# Designing a minibinder for a DUF7709 protein

The target is a DUF7709 domain-containing protein from Dothideomycetes.

Target sequence: MEAPQTNNAGDKLAALNSAAMGTTMPVVTLPDGQKVQTGTVGALIIHISHYDELLSLPNPNAQRKSELESMMAASLPVLRKANIFTLFTPQEWIQGSSPGRRYVGELALQLQ

Starting binder sequence: MPSEEERREEMIYFIFIIMSAFIAILLFSDGGGFRIEEIERRFKKFMKMYIEMLEDELSPEELEEIKEQINSAWEYILEMIRESR

Co-folded model of the target and the binder:
Amino acid sequence: MEAPQTNNAGDKLAALNSAAMGTTMPVVTLPDGQKVQTGTVGALIIHISHYDELLSLPNPNAQRKSELESMMAASLPVLRKANIFTLFTPQEWIQGSSPGRRYVGELALQLQ
Amino acid sequence: MPSEEERREEMIYFIFIIMSAFIAILLFSDGGGFRIEEIERRFKKFMKMYIEMLEDELSPEELEEIKEQINSAWEYILEMIRESR
């Protein structure tokens, strides 16, 4: 059953991503020959959201925190190959109130 | 001359780049401290840089298709941003 349209930008972005890449999340070959799983970028929004929700709790589960950090870190090579840090710099990822976005930005600075 | 399969893979790669940019824009659209006009300016600069980097690797027809998809996708993401506000 299809849910009614809401103001949830994440749902619309997921639909756009699926439509643009077909019904499967294909492996994309970059110009240098490396292969990347395209679902990794879409999953980043979800992982950041879950990380932010987890850290809003008074005593976040440390294992789950580490698992989410690993999943966000898996996106870094894809983001760099797509030149996303020329769109918003790592320092701009760090700004604001999202711990997950900050974590990604901090990792991007380490890989400079 | 690249094969038809190689050209299809290059088109899928460029669509992936566009989608990656849209995901980043959505992450920054509600809490990044940027006005929508600044985000649009950055997106257009990012896309222009990408088109220029790849002009020698794609046919004019493939470049035009990518430009049309970029325009359509930008219109779609603007609609999503307007509906989320």
């Amino acid at each position: 059953m299809e849910a009614p349209q809401t103001n949830n930008a994440g749902d619309k972005l997921a639909a756009l991503n699926s439509a643009a890449m077909g019904t499967t999340m294909p492996v994309v070959t970059l110009p240098d020959g490396q292969k990347v799983q395209t679902g990794t970028v879409g999953a980043l929004i979800i992982h950041i959201s879950h990380y932010d929700e987890l850290l809003s709790l008074p005593n976040p589960n440390a294992q789950r925190k580490s698992e989410l950090e690993s999943m966000m870190a898996a996106s870094l090579p894809v983001l760099r190959k797509a030149n996303i840090f020329t769109l918003f710099t790592p320092q701009e990822w760090i700004q604001g109130s999202s711990p997950g976005r900050r974590y990604v930005g901090e990792l991007a600075l380490q890989l400079q | 001359m690249p094969s038809e399969e190689e050209r299809r893979e290059e088109m899928i790669y460029f669509i992936f780049i566009i989608m990656s940019a849209f995901i980043a824009i959505l992450l920054f659209s509600d809490g990044g401290g940027f006005r929508i006009e600044e985000i649009e300016r950055r997106f257009k600069k990012f896309m222009k840089m990408y088109i220029e980097m790849l002009e020698d690797e794609l046919s004019p027809e493939e470049l035009e298709e990518i430009k049309e998809q970029i325009n359509s996708a930008w219109e779609y993401i603007l609609e999503m941003i307007r509906e989320s506000r």

Nothing here has been tested at the bench: structures and binding effects alike are computed predictions.

## Design 1: L27G and F34R

The starting binder is the first incumbent, the design to beat. Its L27, in helix 1, rests against target I45, I48 and W93, and its loop residue F34 against target F88 and E92. Mutating them to glycine and arginine is predicted to diminish binding sharply, so the incumbent stays. No reliable pose emerges, probably because two hydrophobic contacts vanish at once.

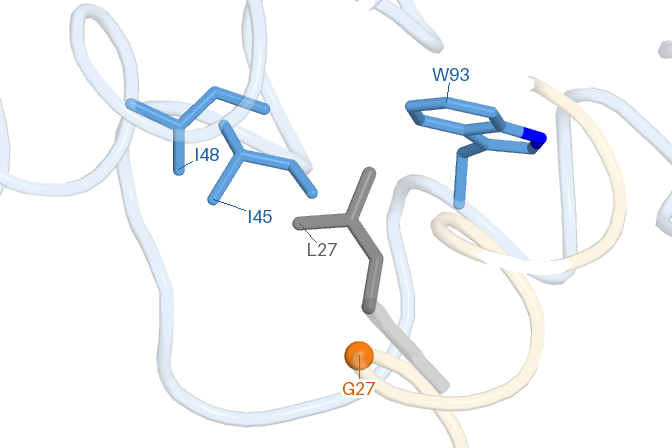
L27G, overlaid on the earlier pose near target I45, I48 and W93, with the old side chain gray, the new orange and target residues blue. Only one of the repeated predictions is pictured each time, with dashes for its possible hydrogen bonds; some don't hold up in repeat predictions, and the text doesn't count them.

## Design 2: I39Y and R42V

In binder helix 2, I39 grazes target F88, while R42 hydrogen-bonds to the target's L87 backbone and forms a salt bridge with its E92. The double mutant is a far poorer predicted binder. Its position on the target is uncertain. Valine can make neither of arginine's polar interactions, though the bulky tyrosine may also interfere.

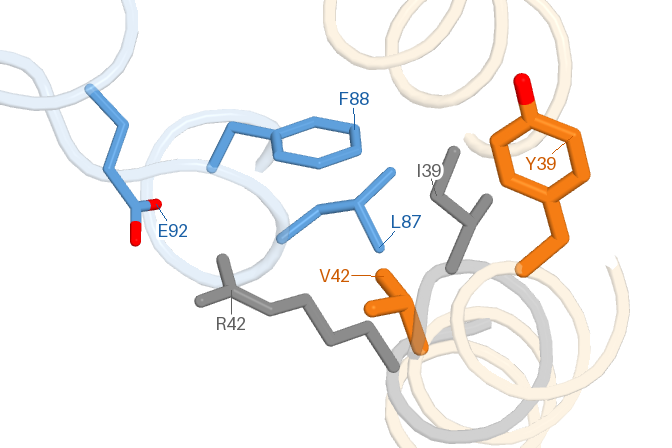
R42V and I39Y, overlaid on the earlier pose near target L87, F88 and E92.

## Design 3: M19G and M53Q

Binder M19, in helix 1, touches target L16 and A20; M53, in helix 2, has no lasting target contact. Predicted binding is essentially unchanged, and the incumbent stands. Neither new residue engages the target, suggesting that the packing of M19 is dispensable.

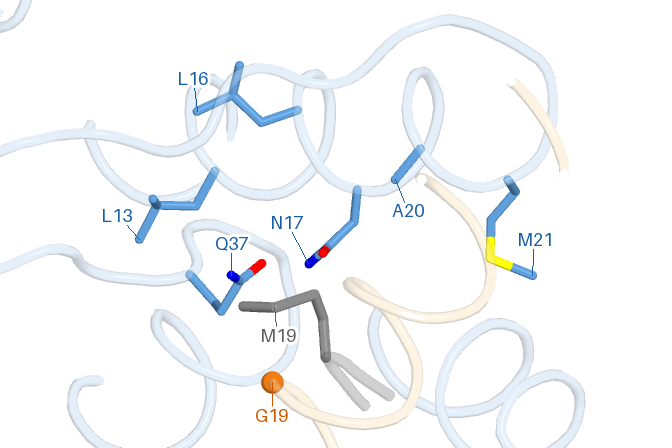
M19G, with target residues including L16, A20 and M21.

## Design 4: L27V and E83D

This design shortens binder L27, which meets target I45, I48 and W93, and E83, a helix 3 residue without steady contacts. It is about as good a predicted binder as the incumbent, which is retained. In a shifted pose, V27 reaches target I48, W93 and R101, and binder I25 gains target F88. Valine apparently preserves enough hydrophobic surface.

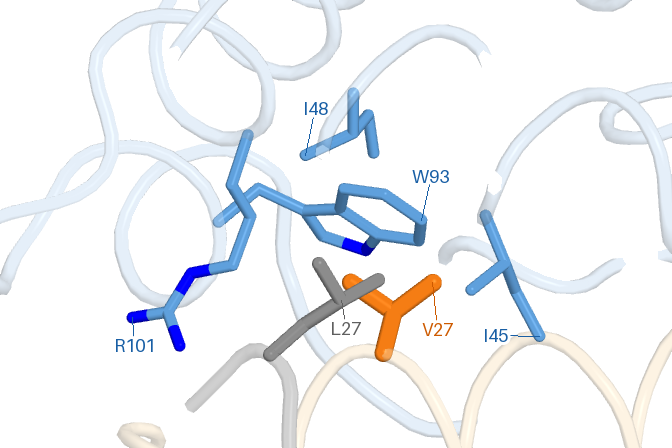
L27V, with target I45, I48, W93 and R101.

## Design 5: I12V and I17L

Both mutations fall in binder helix 1, where I12 brushes target P26 and V28 and I17 lies against target A82. Together they are predicted to diminish binding and are discarded. The pose moves, with V12 on target P26 and L17 still on A82. These similar contacts do not explain the loss.

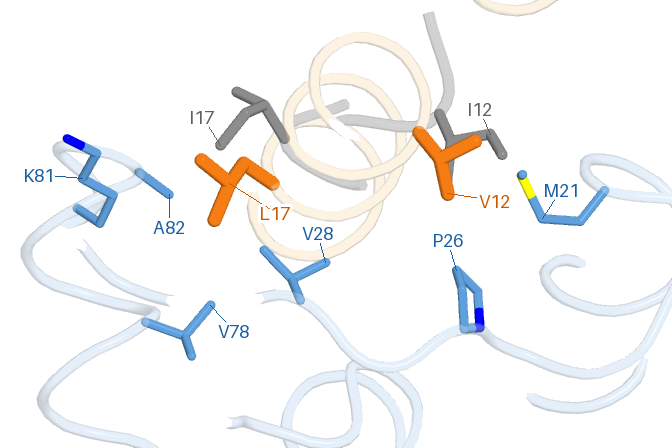
I17L and I12V, with target residues including P26, V28 and A82.

## Design 6: A21M and F28I

Binder A21, in helix 1, lightly touches target I84 and L87, while F28 nestles among target F88, E92, W93 and R101. The result is a much poorer predicted binder, with no dependable pose. Isoleucine may fit the aromatic site badly, or methionine may crowd the space around alanine.

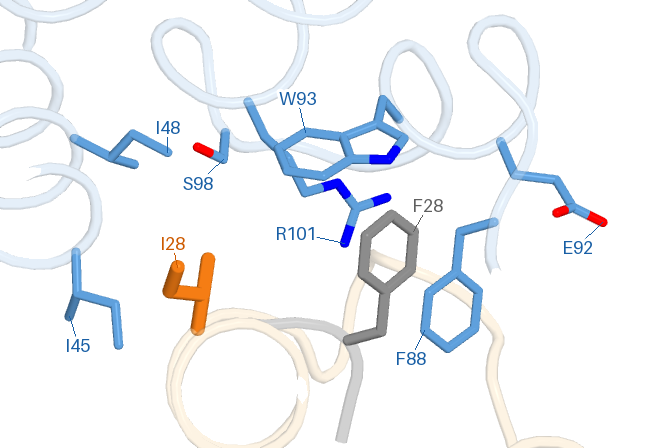
F28I, overlaid on the earlier pose near target F88, E92, W93 and R101.

## Design 7: I15N and S84A

Neither binder I15, in helix 1, nor S84, in helix 3, contacts the target consistently. The mutations leave predicted binding about level and are not kept. The replacements make no steady contacts either, which probably explains the tolerance.

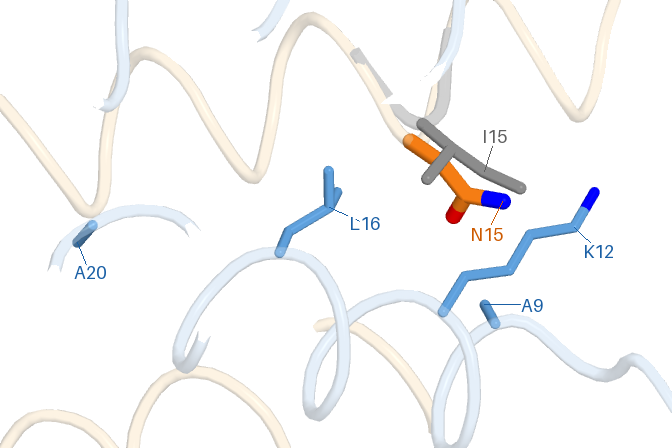
I15N, with target A9, K12, L16 and A20.

## Design 8: G31D and G33R

Two glycines in the loop after binder helix 1 acquire charges. G31 only skims target R101, and G33 has no stable partner. The pair is predicted to boost binding, and this design becomes the incumbent.

D31 forms a salt bridge with target R101. R33 hydrogen-bonds to the target's E92 backbone and leans on its Q95, although it also approaches the like-charged R101. As the pose shifts, binder L26 gains target K12, binder A73 gains target A19, and binder L27 makes a backbone hydrogen bond to target R101. The new polar contacts plausibly anchor the loop, which may also be stiffer with fewer glycines.

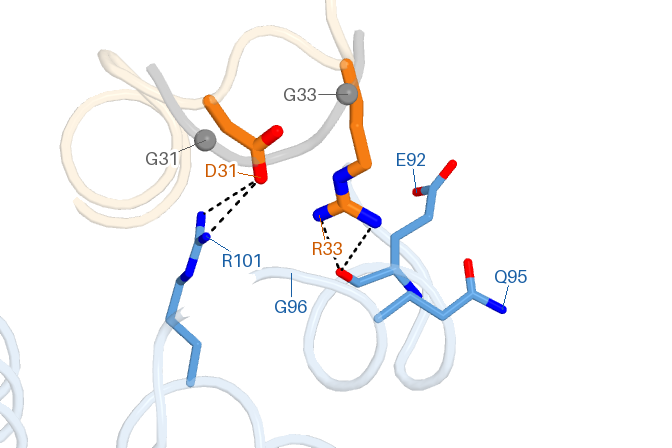
G33R and G31D, with target E92, Q95, G96 and R101.

## Design 9: I12E and Y13F

In the incumbent's helix 1, I12 sits on target V28 and Y13 on target L30 and P31. This design is a better predicted binder and takes over as incumbent, carrying both loop mutations with it. E12 merely grazes target V27 and V28, and F13 is similarly loose against target V28, L30 and K81. These lighter contacts offer no clear explanation, and neither mutation can be credited alone.

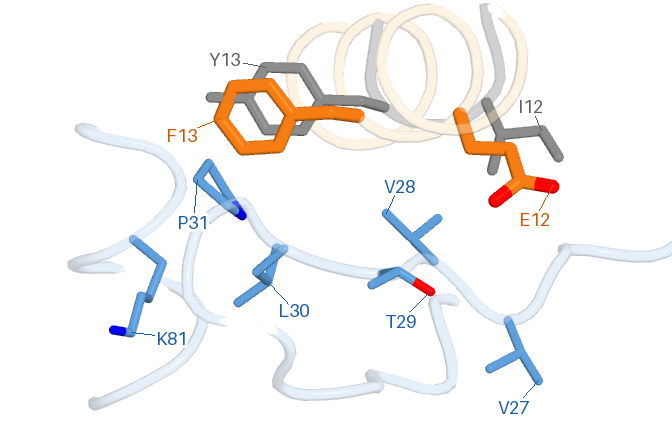
Y13F and I12E, with target residues including V27, V28, L30, P31 and K81.

## Design 10: E9Q and S20D

Within binder helix 1, E9 has no regular partner and S20 abuts target I84. The mutations are predicted to diminish binding and are dropped. D20 now presses against target V41, A82 and I84, while binder F22, Y76 and I77 lose contacts at target S18 and A19. Burying a carboxylate among nonpolar side chains is the likely cost.

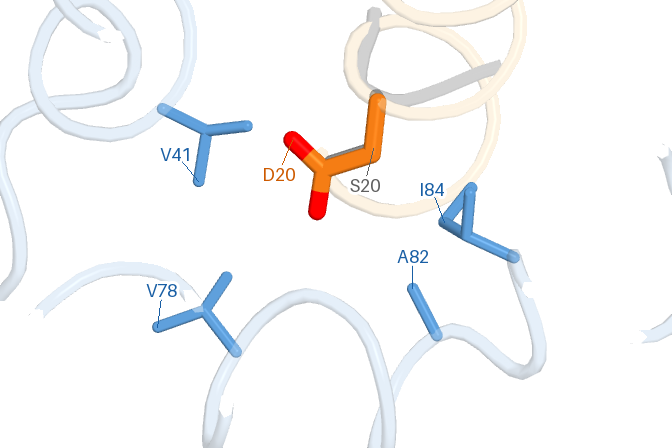
S20D, with target V41, V78, A82 and I84.

## Design 11: R42S and Q69K

Binder R42 links to the target's L87 backbone and E92 side chain; Q69, in helix 3, just reaches target M21. A far poorer predicted binder results. S42 makes only glancing contact with target L87, whereas K69 behaves much like glutamine. As in design 2, the loss of arginine's hydrogen bond and salt bridge is the leading suspect.

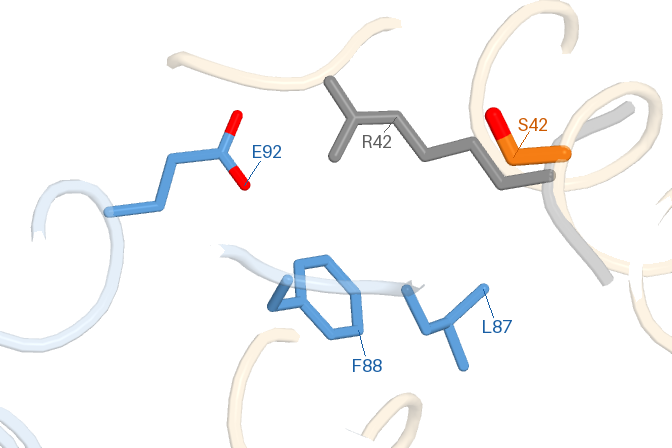
R42S, with target L87, F88 and E92.

## Design 12: F16I and L26H

In binder helix 1, F16 spans target V28, T38, V78 and A82, and L26 covers target K12, L16 and I45. Replacing both is predicted to diminish binding, so the incumbent holds. The pose shifts, leaving I16 on target V28 alone and H26 on target A9 and I45. Isoleucine probably lacks the ring's reach, and histidine is more polar than the leucine it replaces.

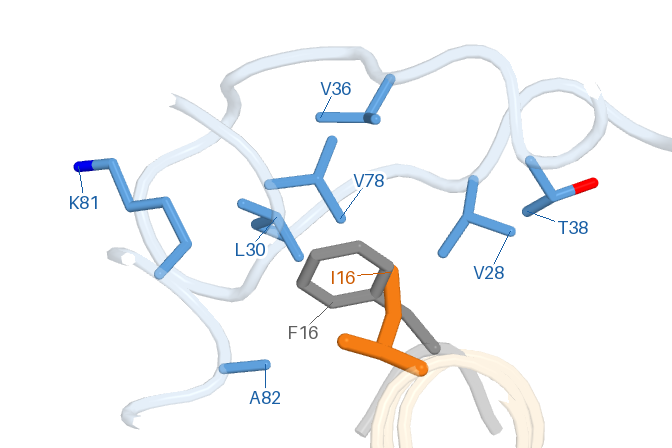
F16I, with target residues including V28, T38, V78 and A82.

## Design 13: I23L and M80I

Binder I23, in helix 1, fits against target L16, V41, G42 and I45; M80, in helix 3, lies along target D11, K12 and A15. Predicted binding hardly changes, and the incumbent remains. L23 meets target V41, L44 and I45, while I80 keeps only target A15. Both stay hydrophobic, and small gains and losses nearby seem to balance.

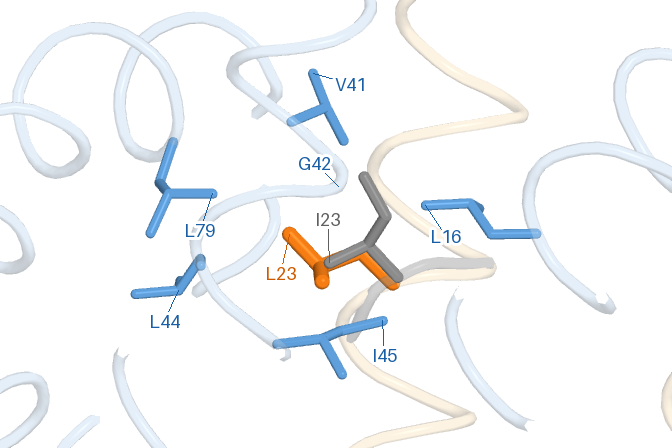
I23L, with target residues including L16, V41, G42, L44 and I45.

## Design 14: L27A and F28A

Binder L27 now contacts target L44, I45, I48 and W93, and F28 contacts target F88, E92, W93 and R101. The double alanine mutant is a poorer predicted binder and is set aside. In an altered pose, A27 retains target W93 and the backbone hydrogen bond to R101, while A28 touches target F88 and W93. Methyl groups probably underfill this hydrophobic patch.

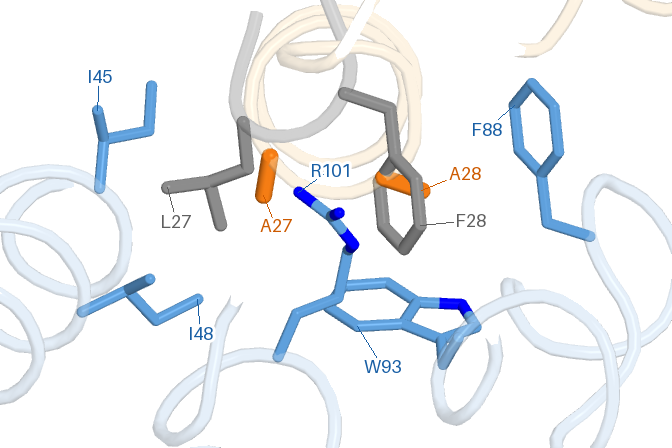
L27A and F28A, with the old binder overlaid on the new pose near target I45, I48, F88, W93 and R101.

## Design 15: D31S and I77V

Binder D31 supplies the salt bridge to target R101, and I77, in helix 3, rests on target A19. These mutations are predicted to diminish binding and are not adopted. Neither replacement keeps a steady contact, and binder M19 and F22 also lose packing. The result supports a role for the salt bridge, though shortening I77 may contribute.

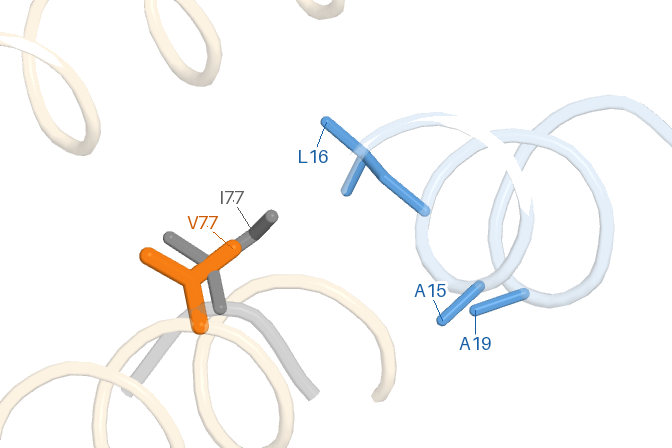
I77V, with target A15, L16 and A19.

## Design 16: I17R and F28Y

Binder I17 adjoins target A82, and F28 occupies the site around target F88 and W93. This combination is predicted to diminish binding greatly. R17 scarcely reaches target A82 and N83. Y28 keeps both aromatic partners and hydrogen-bonds to the target's W93 backbone, but no longer packs against E92 or R101. Either the new charge or the added hydroxyl may disturb the fit.

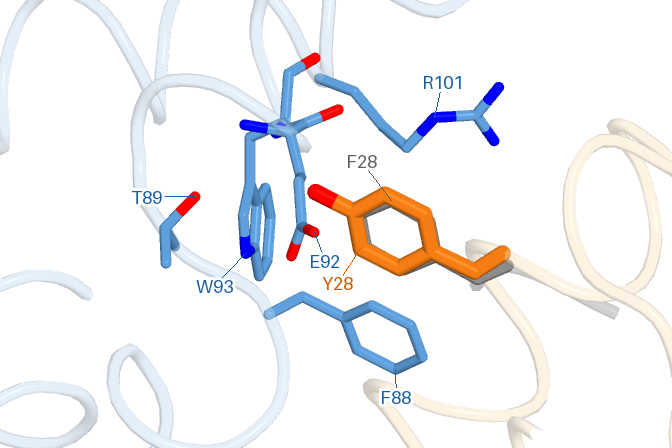
F28Y, with target F88, T89, E92, W93 and R101.

## Design 17: A24Y and M80S

Binder A24, in helix 1, faces target F88, and M80 contacts target D11, K12 and A15. The variant is a much poorer predicted binder. Y24 reaches target V41, L44, L79, I84 and W93 and hydrogen-bonds to the V41 backbone; S80 only brushes target K12. Extra contacts need not mean a better fit: the ring may overfill a space suited to alanine, while serine gives up methionine's packing.

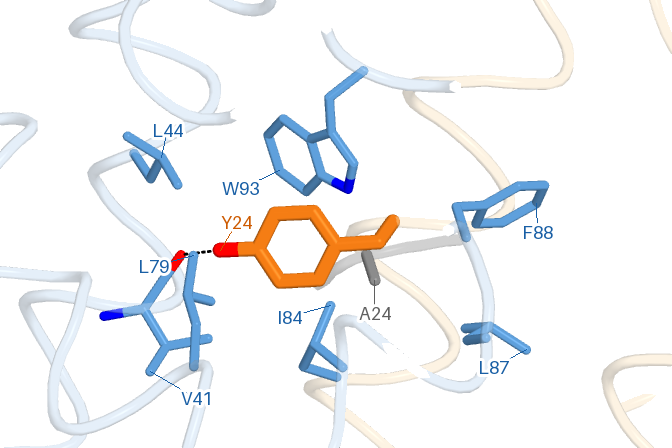
A24Y, with target residues including V41, L44, L79, I84, F88 and W93.

## Design 18: R33Q and R42E

Both binder arginines engage target E92, R33 through a hydrogen bond to its backbone and R42 through a salt bridge. Mutating them is predicted to diminish binding severely, and no trustworthy pose remains. Glutamate at binder position 42 would probably repel target E92, and every design lacking R42 fares much worse, though each carries a second mutation.

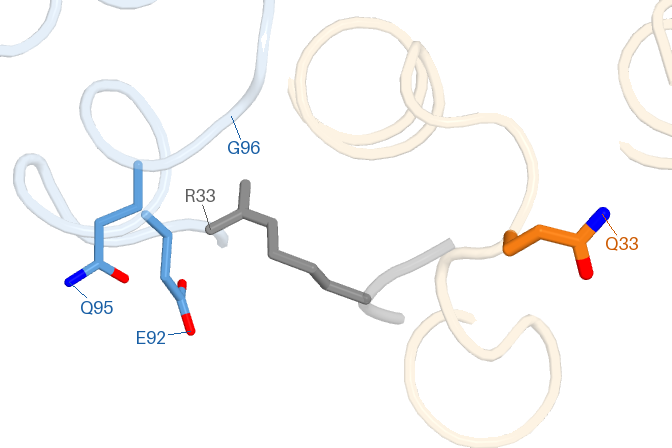
R33Q, overlaid on the earlier pose near target E92, Q95 and G96.

## The final design

The best overall is design 9, which carries I12E, Y13F, G31D and G33R. It is a far better predicted binder than the start, with a confidently modelled interface.

Final sequence: MPSEEERREEMEFFIFIIMSAFIAILLFSDDGRFRIEEIERRFKKFMKMYIEMLEDELSPEELEEIKEQINSAWEYILEMIRESR

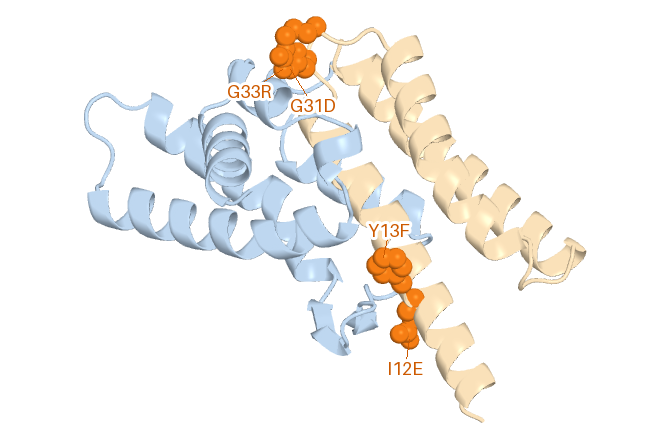
The final complex, with the target pale blue, the binder pale orange and side chains that differ from the start as orange spheres.

## What the target wants

The predictions favor a hydrophobic face on binder helix 1, although paired mutations make individual assignments tentative. They favor phenylalanine at binder position 16, against target V28, T38, V78 and A82, and at 28, beside target F88 and W93. Aliphatic residues suit binder positions 23, 26 and 27 around target I45, with leucine tolerated at 23 and valine at 27. Binder positions 20 and 24 seem best kept small and uncharged, and isoleucine is the safest choice at 17.

Around this core, the predictions favor arginine at binder position 42 for the target's E92 and L87 backbone, aspartate at 31 for target R101, and arginine at 33 for the target's E92 backbone. Binder E12 and F13 are favored together for unclear reasons, while positions 15, 19, 53, 83 and 84 appear permissive.

The changes to avoid, on these predictions, are replacing binder R42 or F28, stripping the side chain at 27 along with a neighboring aromatic, burying charge at 20 and forcing bulk into 24.